# Design review of a minibinder against a Rhodospirillaceae glycosyltransferase

The binder covered a patch of a glycosyltransferase from a Rhodospirillaceae bacterium where a short helix bearing acidic residues lay beside a strand and the end of another helix. The surface mixed charged side chains, exposed backbone and hydrophobic residues.

Target sequence: MNLTQHLVIFAKAPRLGTVKSRLAADVGEVEAVRIYRQLAEQTIRPLSRDARWQTYLALTPDKDALDGFGWSSPKLARLPQGRGDLGDRLGRIHHDLAPGPVIFIGTDLPDINNERVARAFKALGNYDAVIGPAGDGGYWLIGFKRRPRILDVFNNIRWSSSHTMKDTIRNIEAKIHQPRIKLLEQLNDIDDIASYQKAQNKRLRK

Starting 68-residue minibinder: MEEVYKEFSKFIHELHDKGLLTINMAPLWSHFVDLFKKYKKEGEEEKQKKLSKQFIKDLKELIEKENQ

Predicted starting complex, target first:
């Protein structure tokens, strides 16, 4: 039986004062919100239309998920992220999803696309977990086969640090003897005006 | 039309606060919210009322199934 493939996109509602402070320092808060909204739409819209997986948009604050704030698509399900740190939020969704593999991504990496997500799901056919490294020691993608069991791996992680991926891998290794972890291509987030302009030029190349 | 949406929003928030909304229900209530907003934008008040009644019925049935 083919299980549902779950794609969970973590996002904040695009409001003034809630988006990247470094980018806001470069371009001002209004333009930073516009850029964030644009990047999120470039990620969410094409992924949410792909029939190979069920797409969930995990929003904070919870009110925005419940009220349907932001993007909509025929197959997009919105979830409240809930309380706690990022580990609490990831862990709760990871545990509560219906059977099937899961992939978690953010919205501020312009090179995320349907092909990369599809390859990540394919890797979970042979691997316990898949990780897309980010340049800052975190990851742009993490996914789990969720067979034979759902791993509790998101506790005690130093979030928003250069240790994030290492801490997560350590937790996986504590739960599975000799785990098979696939590392994907490293991608870089947009954190200044230069990286944003580079990403837009690449997107326009056709 | 705004009053119907406020009653729906209150209902969903109450279920969330009580822990009765599960991840498996998210496609249902997300679809409903999207259609409700579409009908509000198009001025289709009678479709909004009908949708609200059908949604409440469908959601109650799903909650009952998950409690068995």
């Amino acid at each position: 039986m083919n299980l549902t493939q779950h794609l969970v996109i973590f996002a904040k509602a695009p409001r003034l004062g809630t988006v990247k402070s470094r980018l806001a320092a470069d371009v001002g808060e209004v333009e930073a919100v516009r850029i964030y909204r644009q990047l999120a739409e470039q990620t969410i819209r094409p992924l949410s239309r792909d029939a190979r997986w069920q797409t969930y948009l995990a929003l904070t604050p919870d009110k925005d998920a419940l009220d349907g704030f932001g993007w909509s698509s025929p197959k997009l399900a919105r979830l409240p992220q809930g309380r706690g740190d990022l580990g609490d939020r990831l862990g709760r969704i990871h545990h509560d999803l219906a059977p099937g593999p899961v992939i978690f991504i953010g919205t501020d990496l312009p090179d995320i696309n349907n092909e990369r997500v599809a390859r990540a799901f394919k890797a979970l056919g042979n691997y316990d977990a898949v990780i897309g490294p980010a340049g800052d020691g975190g990851y742009w993608l993490i996914g789990f086969k969720r067979r034979p069991r759902i791993l509790d791996v998101f506790n005690n992680i130093r979030w928003s640090s250069s240790h994030t991926m290492k801490d997560t891998i350590r937790n996986i290794e504590a739960k599975i003897h000799q785990p098979r972890i696939k590392l994907l291509e490293q991608l870089n987030d947009i954190d200044d005006i230069a990286s944003y302009q580079k990403a837009q030029n690449k997107r326009l190349r056709k | 039309m705004e009053e119907v949406y406020k009653e729906f929003s209150k209902f969903i928030h109450e279920l969330h606060d009580k822990g009765l909304l599960t991840i498996n229900m998210a496609p249902l209530w997300s679809h409903f919210v999207d259609l409700f907003k579409k009908y509000k934008k198009e001025g289709e008040e009678e479709k909004q009322k009908k949708l609200s009644k059908q949604f409440i019925k469908d959601l109650k049935e799903l909650i009952e199934k998950e409690n068995q």

All structures and outcomes described here were computed, and none was measured in an experiment. Each design was compared with the parent sequence, meaning the best one found up to that point.

## The contact face of binder helices 1 and 2

The first design combined His16→Phe and Ile23→Gln. Binder His16 had hydrogen-bonded to target Asp62 and rested on Leu66 and Pro80, while Ile23 had nestled among target Leu79, Ile93, Asp96 and Leu97. The design ranked far worse than the starting sequence and had no reliable bound structure. Losing a hydrogen bond or putting an amide in a largely hydrophobic patch could each have been responsible.

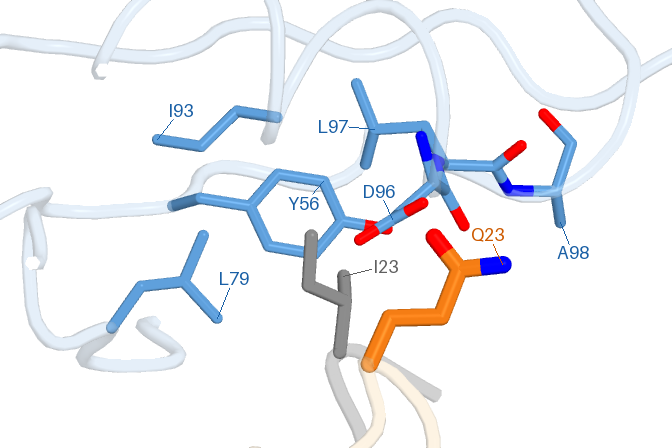
Ile23→Gln, overlaid on the earlier design's pose, with the old side chain gray, the new one orange, and target residues including Leu79, Ile93 and Leu97 blue. Throughout, dashed lines are the polar contacts of just the one model drawn; the discussion ignores those that don't recur across predictions.

Ser9→Thr came with Trp29→Asn. On binder helix 1, Ser9 had hydrogen-bonded to target Asp67; on helix 2, Trp29 had covered target Ala65, Leu66, Arg78 and Pro80. Computed binding went down sharply, and the binder's placement became uncertain. Removal of the broad indole ring seemed the likelier cause, although the swaps were not separated.

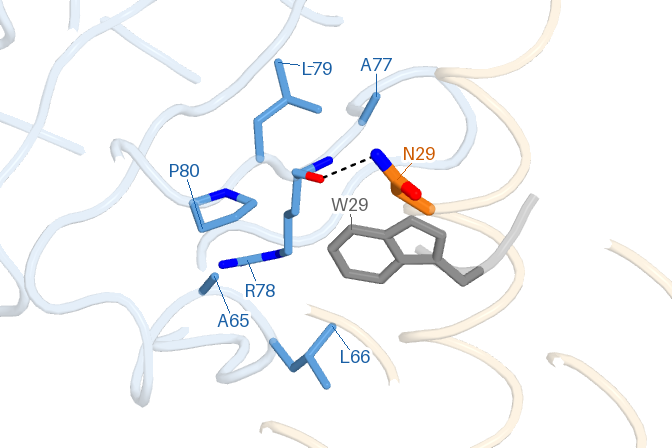
Trp29→Asn beside target Ala65, Leu66, Arg78 and Pro80.

Further along helix 2, Val33→Phe and Asp34→Glu replaced a valine that grazed target Leu66 through Gly68 and Arg78, and an aspartate salt-bridged to that arginine. This design scored below the parent sequence. Its contacts could not be trusted, but the ring may have been too bulky, or the longer acid poorly placed for the bridge.

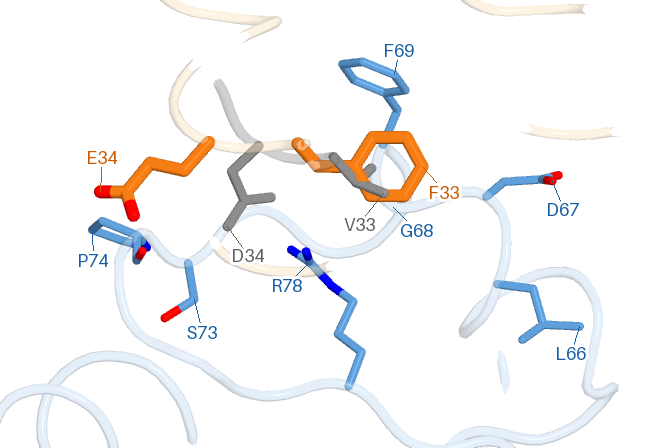
Val33→Phe and Asp34→Glu near target Leu66, Asp67, Gly68 and Arg78.

Ser30→Gln changed a helix 2 residue that sat against target Ala77 and hydrogen-bonded with Arg78, including its backbone. The swap was predicted to destabilize the complex severely. No dependable pose emerged; such a close approach to the strand probably left little room for a longer side chain.

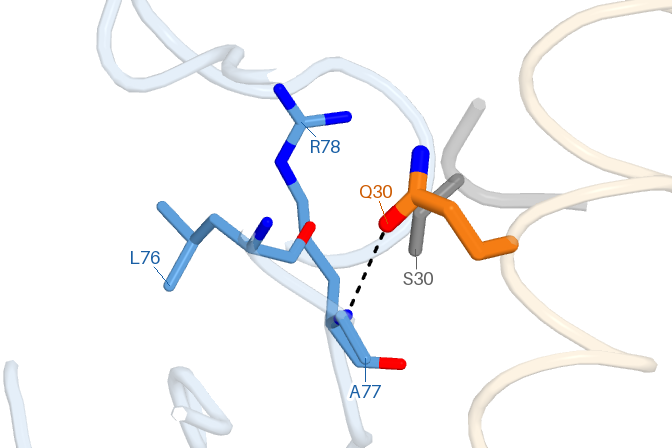
Ser30→Gln against target Leu76, Ala77 and Arg78.

## Around target Asp67

Binder His13, on helix 1, had lain against target Lys63 and Leu66 and hydrogen-bonded to Asp67. With His13→Arg, the design ranked worse and could not be placed reliably. A positive charge might have suited the nearby acid, so the result suggested that the compact ring's fit mattered more.

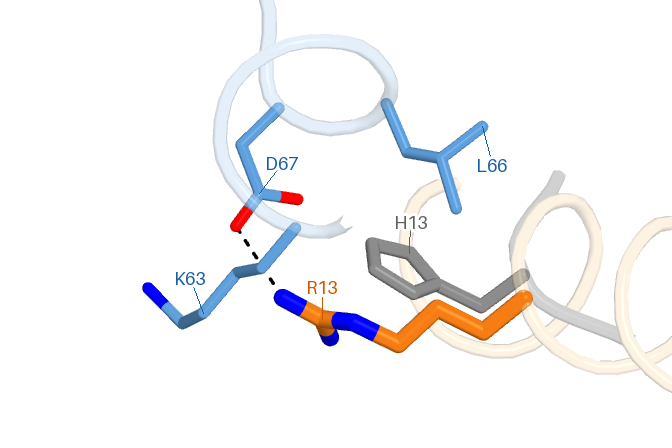
His13→Arg beside target Lys63, Leu66 and Asp67.

Lys37→Thr shortened a helix 2 side chain that had hydrogen-bonded to the backbone of target Asp67 and Gly68. The result was expected to be a weaker binder. Its bound geometry was unresolved, though threonine was probably too short to reach the same atoms.

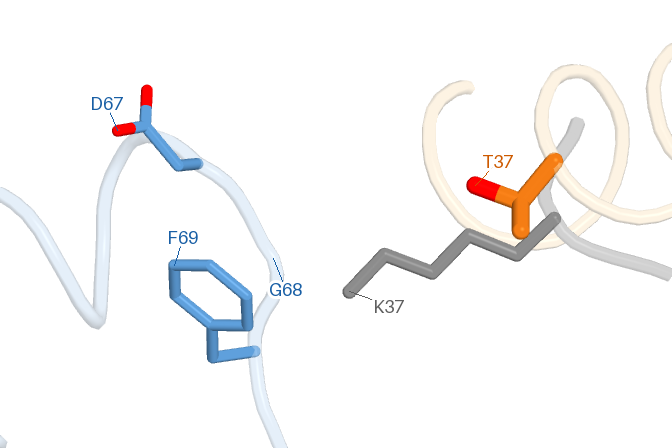
Lys37→Thr near target Asp67, Gly68 and Phe69.

His13→Asn put an amide in place of the ring that met target Lys63, Leu66 and Asp67. It scored far below the parent sequence, which was still the starting one. No credible complex was obtained. Although able to hydrogen-bond, asparagine may have lacked histidine's reach and packing surface.

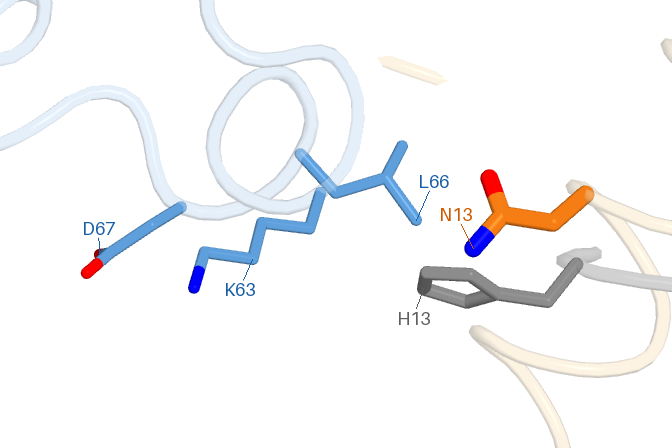
His13→Asn with target Lys63, Leu66 and Asp67.

## The binder's scaffold and the contacts near target Leu66

Gln48→Met altered a residue on binder helix 3 that had no lasting contact with the target. Computed binding went up, and the swap was carried forward. Methionine also stayed off the target, but contacts shifted elsewhere. Binder Tyr5 and Phe8 settled against target Asp67, Trp29 traded packing on target Ala65 and Arg78 for a hydrogen bond to the Ala65 backbone, and Lys37 lost its bond to the Asp67 backbone. These shifts did not clearly explain the gain.

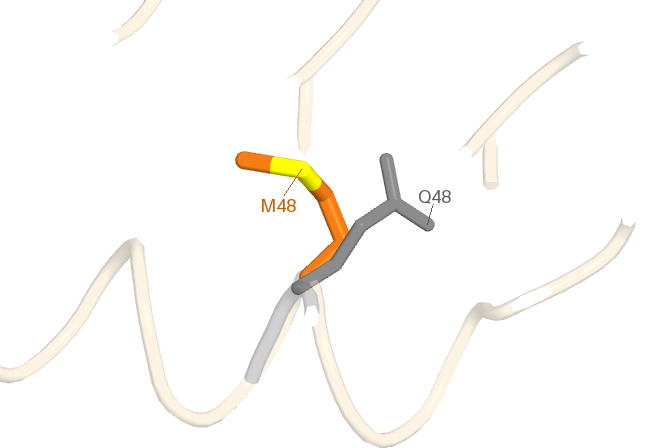
Gln48→Met, with no target residue near enough to be drawn.

The next design joined Val33→Gln with Asn67→Leu. Binder Val33 had by now been resting on target Asp67, whereas binder Asn67, in the terminal loop, had no persistent target contact. The pair ranked far better and became the parent sequence. Gln33 hydrogen-bonded to target Arg78 and the backbone of Leu66 and Asp67, and Trp29 gained a bond to the Leu66 backbone, while binder Tyr5 and Phe8 released target Asp67. An amide satisfying exposed backbone was a plausible reason, but an indirect contribution from binder Leu67, still without a steady target contact, could not be excluded.

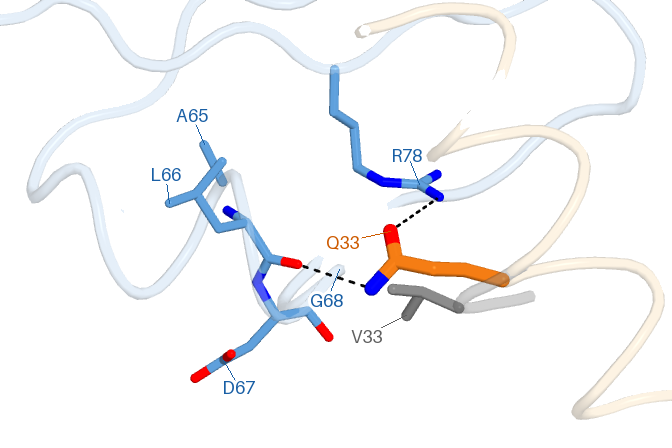
Val33→Gln among target Leu66, Asp67 and Arg78.

His13→Trp enlarged the ring that touched target Leu66 and hydrogen-bonded to Asp67. This was predicted to destabilize the complex greatly. Tryptophan kept the bond and spread across target Lys63, Leu66 and Asp67, and other helix 1 residues gained contacts. However, binder His16 lost its hold on target Asp62, and Trp29 its bond to the Leu66 backbone. The larger ring may have pushed the binder away from more valuable interactions.

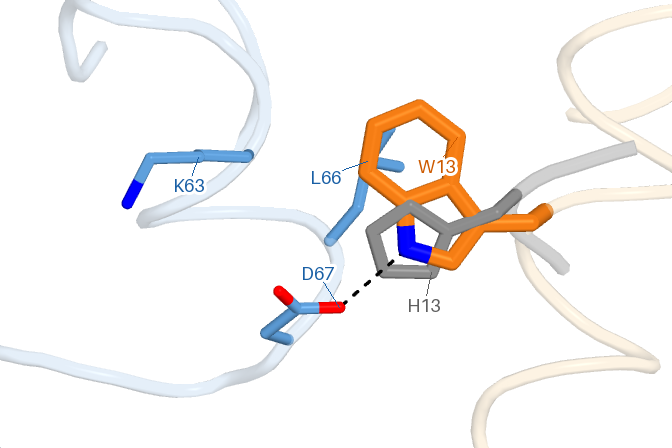
His13→Trp against target Lys63, Leu66 and Asp67.

Trp29→Leu and Lys37→Asn were made together, where the tryptophan had bonded to the target's Leu66 backbone and the lysine had only brushed Asp67 and Gly68. The design was expected to be a much weaker binder. Leu29 scarcely reached target Arg78, Asn37 skimmed Gly68, and binder Gln33 lost its Arg78 bond while gaining one to the Ala65 backbone. As with asparagine at position 29, the missing indole was a likely but unisolated cause.

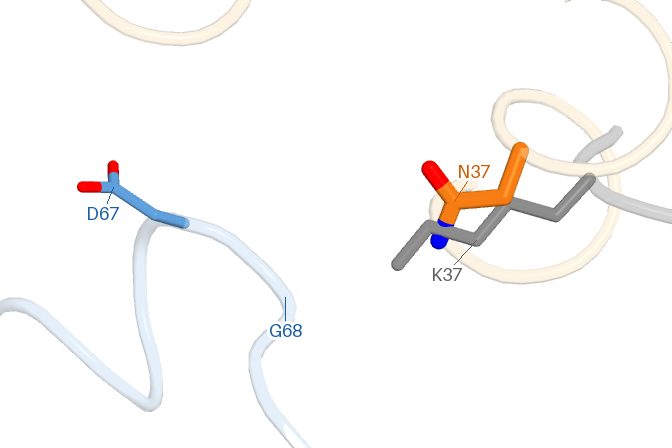
Lys37→Asn near target Asp67 and Gly68.

Ser9→Thr returned, paired with Ala26→Lys. Binder Ser9 now had only marginal contact with target Asp67, and Ala26, on helix 2, sat against target Leu79. Computed binding went down steeply, leaving no trustworthy pose. A long, charged side chain may not have fitted against the leucine, though threonine could also have contributed.

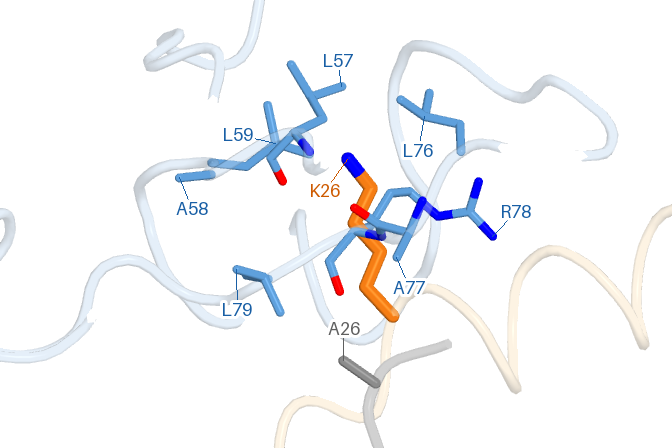
Ala26→Lys, overlaid on the earlier design's pose, near target Ala77, Arg78 and Leu79.

His13→Asn and Gln33→Asn shortened the histidine bonded to target Asp67 and the glutamine bonded to target Arg78 and the Leu66 and Asp67 backbone. The design ranked far worse, and its position on the target was uncertain. The position 13 swap had already been very costly alone, so the effect of the shorter amide at 33 remained unknown.

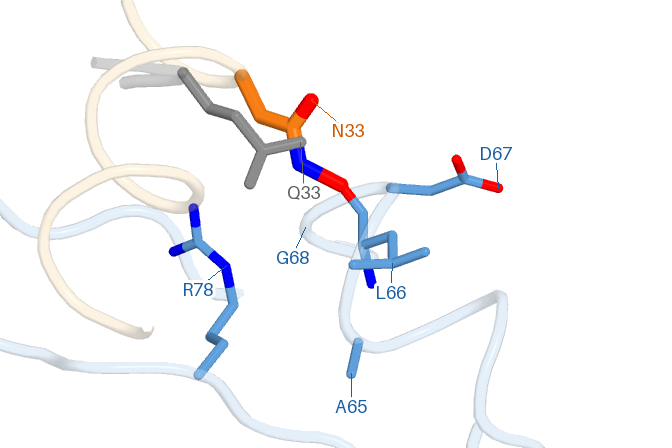
Gln33→Asn beside target Leu66, Asp67 and Arg78.

## The edge at target Asp62 and Pro80

His16→Thr replaced the helix 1 ring that hydrogen-bonded to target Asp62 and lay against it, Leu66 and Pro80. The design scored below the parent sequence. Threonine still touched Leu66 and Pro80, and binder Leu21 joined it at the proline, but the Asp62 contact was gone, probably accounting for the decline.

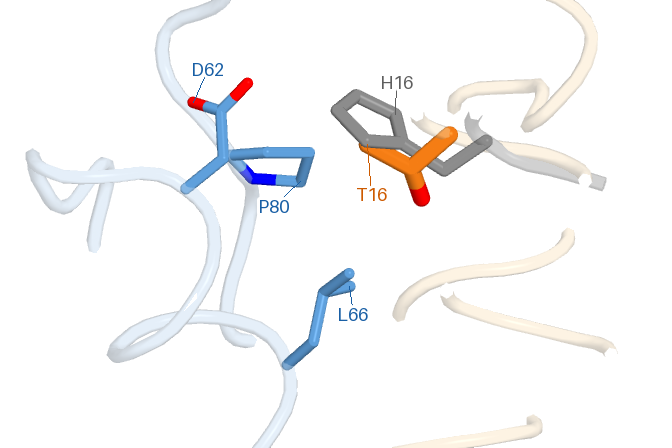
His16→Thr with target Asp62, Leu66 and Pro80.

His16→Met exchanged the same partner of target Asp62 for a flexible, nonpolar side chain. It ranked far worse. Methionine packed against target Asp62, Leu66 and Pro80 but offered no hydrogen bond. Covering the carboxylate without satisfying it may have cost more than simply withdrawing, as threonine had.

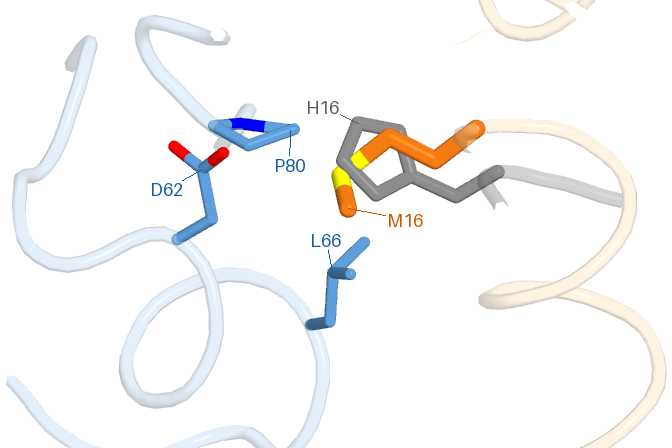
His16→Met with target Asp62, Leu66 and Pro80.

His16→Asn was combined with Pro27→Thr, changing both the histidine at target Asp62 and a helix 2 proline resting on target Ala77. The pair was predicted to stabilize the complex, and both swaps entered the parent sequence. Asn16 kept the Asp62 hydrogen bond and the packing on Leu66 and Pro80, while Thr27 still met Ala77. Binder Ile12, Leu21 and Ile23 gained contacts with target Leu66, Pro80 and Tyr56, respectively. The retained bond plausibly set asparagine apart from the other replacements at 16, but either swap could have supplied the gain.

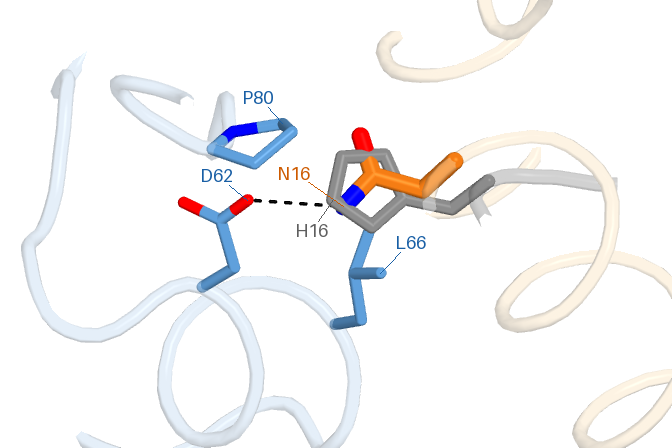
His16→Asn with target Asp62, Leu66 and Pro80.

## Along the target strand from Ala77 to Leu79

Ser30→Glu and Gln33→Met replaced the serine tucked against target Ala77 and Arg78 and the amide bonded to the Leu66 and Asp67 backbone. Computed binding went down markedly. Glu30 formed a salt bridge with Arg78 but left Ala77, and Met33 lay on target Leu66 through Gly68 without hydrogen bonds. Binder Thr27 and Ile23 also came off target Ala77 and Ile93, respectively. Extra length at 30 may have lifted the helix, compounding the loss of polar contacts at 33.

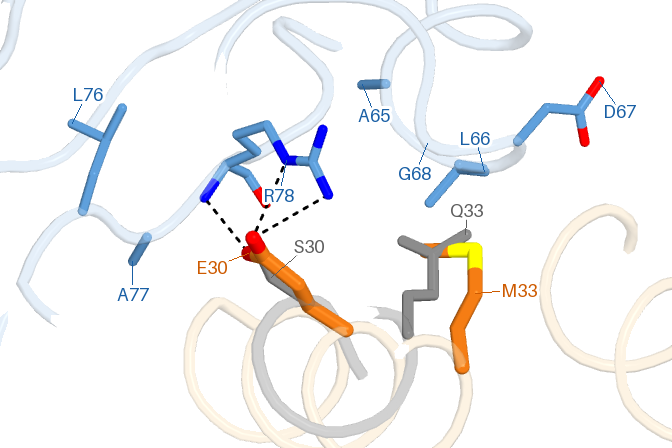
Ser30→Glu and Gln33→Met near target Leu66, Asp67, Ala77 and Arg78.

Thr22→Trp and Ala26→Ser changed a binder loop residue that lightly touched target Asp96 and the alanine seated on target Leu79. The design scored far below the parent sequence and gave no reliable structure. Bulk in the loop or a hydroxyl against the leucine could have explained it.

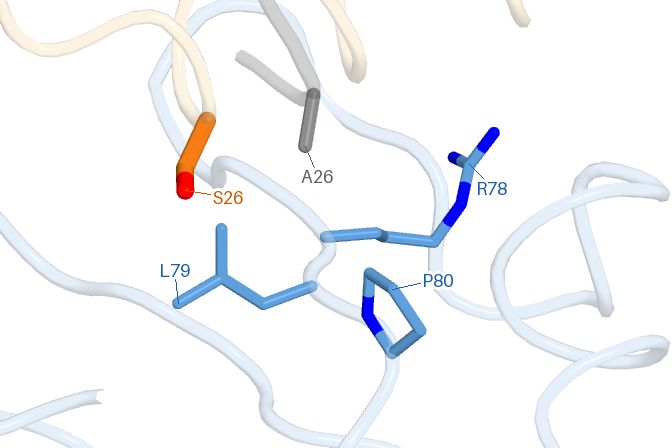
Ala26→Ser beside target Arg78, Leu79 and Pro80.

## The interface as a whole

The best design carried His16→Asn, Pro27→Thr, Val33→Gln, Gln48→Met and Asn67→Leu. It ranked far better than the start, and its interface was predicted with confidence.

Final sequence: MEEVYKEFSKFIHELNDKGLLTINMATLWSHFQDLFKKYKKEGEEEKMKKLSKQFIKDLKELIEKELQ

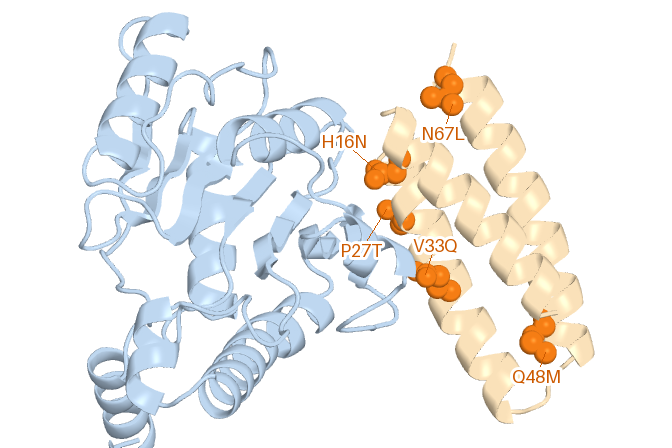
The final complex, with the target pale blue, the binder pale orange and side chains that differ from the start as orange spheres.

Against the target's acidic helix, the predictions favored well-fitted hydrogen-bond donors: binder His13 for Asp67, asparagine or histidine at 16 for Asp62, and Trp29 and Gln33 for the backbone around Leu66. Along the target strand, they favored the binder's small Ala26 and Ser30, with Thr27 on Ala77 and Asp34 paired with Arg78. Hydrophobic Ile23 covered the target patch around Leu79, Ile93 and Leu97. Among these positions, only 13, 16 and 30 were tested singly.

The predictions argued against arginine, asparagine or tryptophan at 13, giving up the Asp62 bond at 16, and lengthening residue 30. Paired swaps also suggested avoiding polar residues at 23 and 26, removal of the indole at 29, and large nonpolar residues at 33.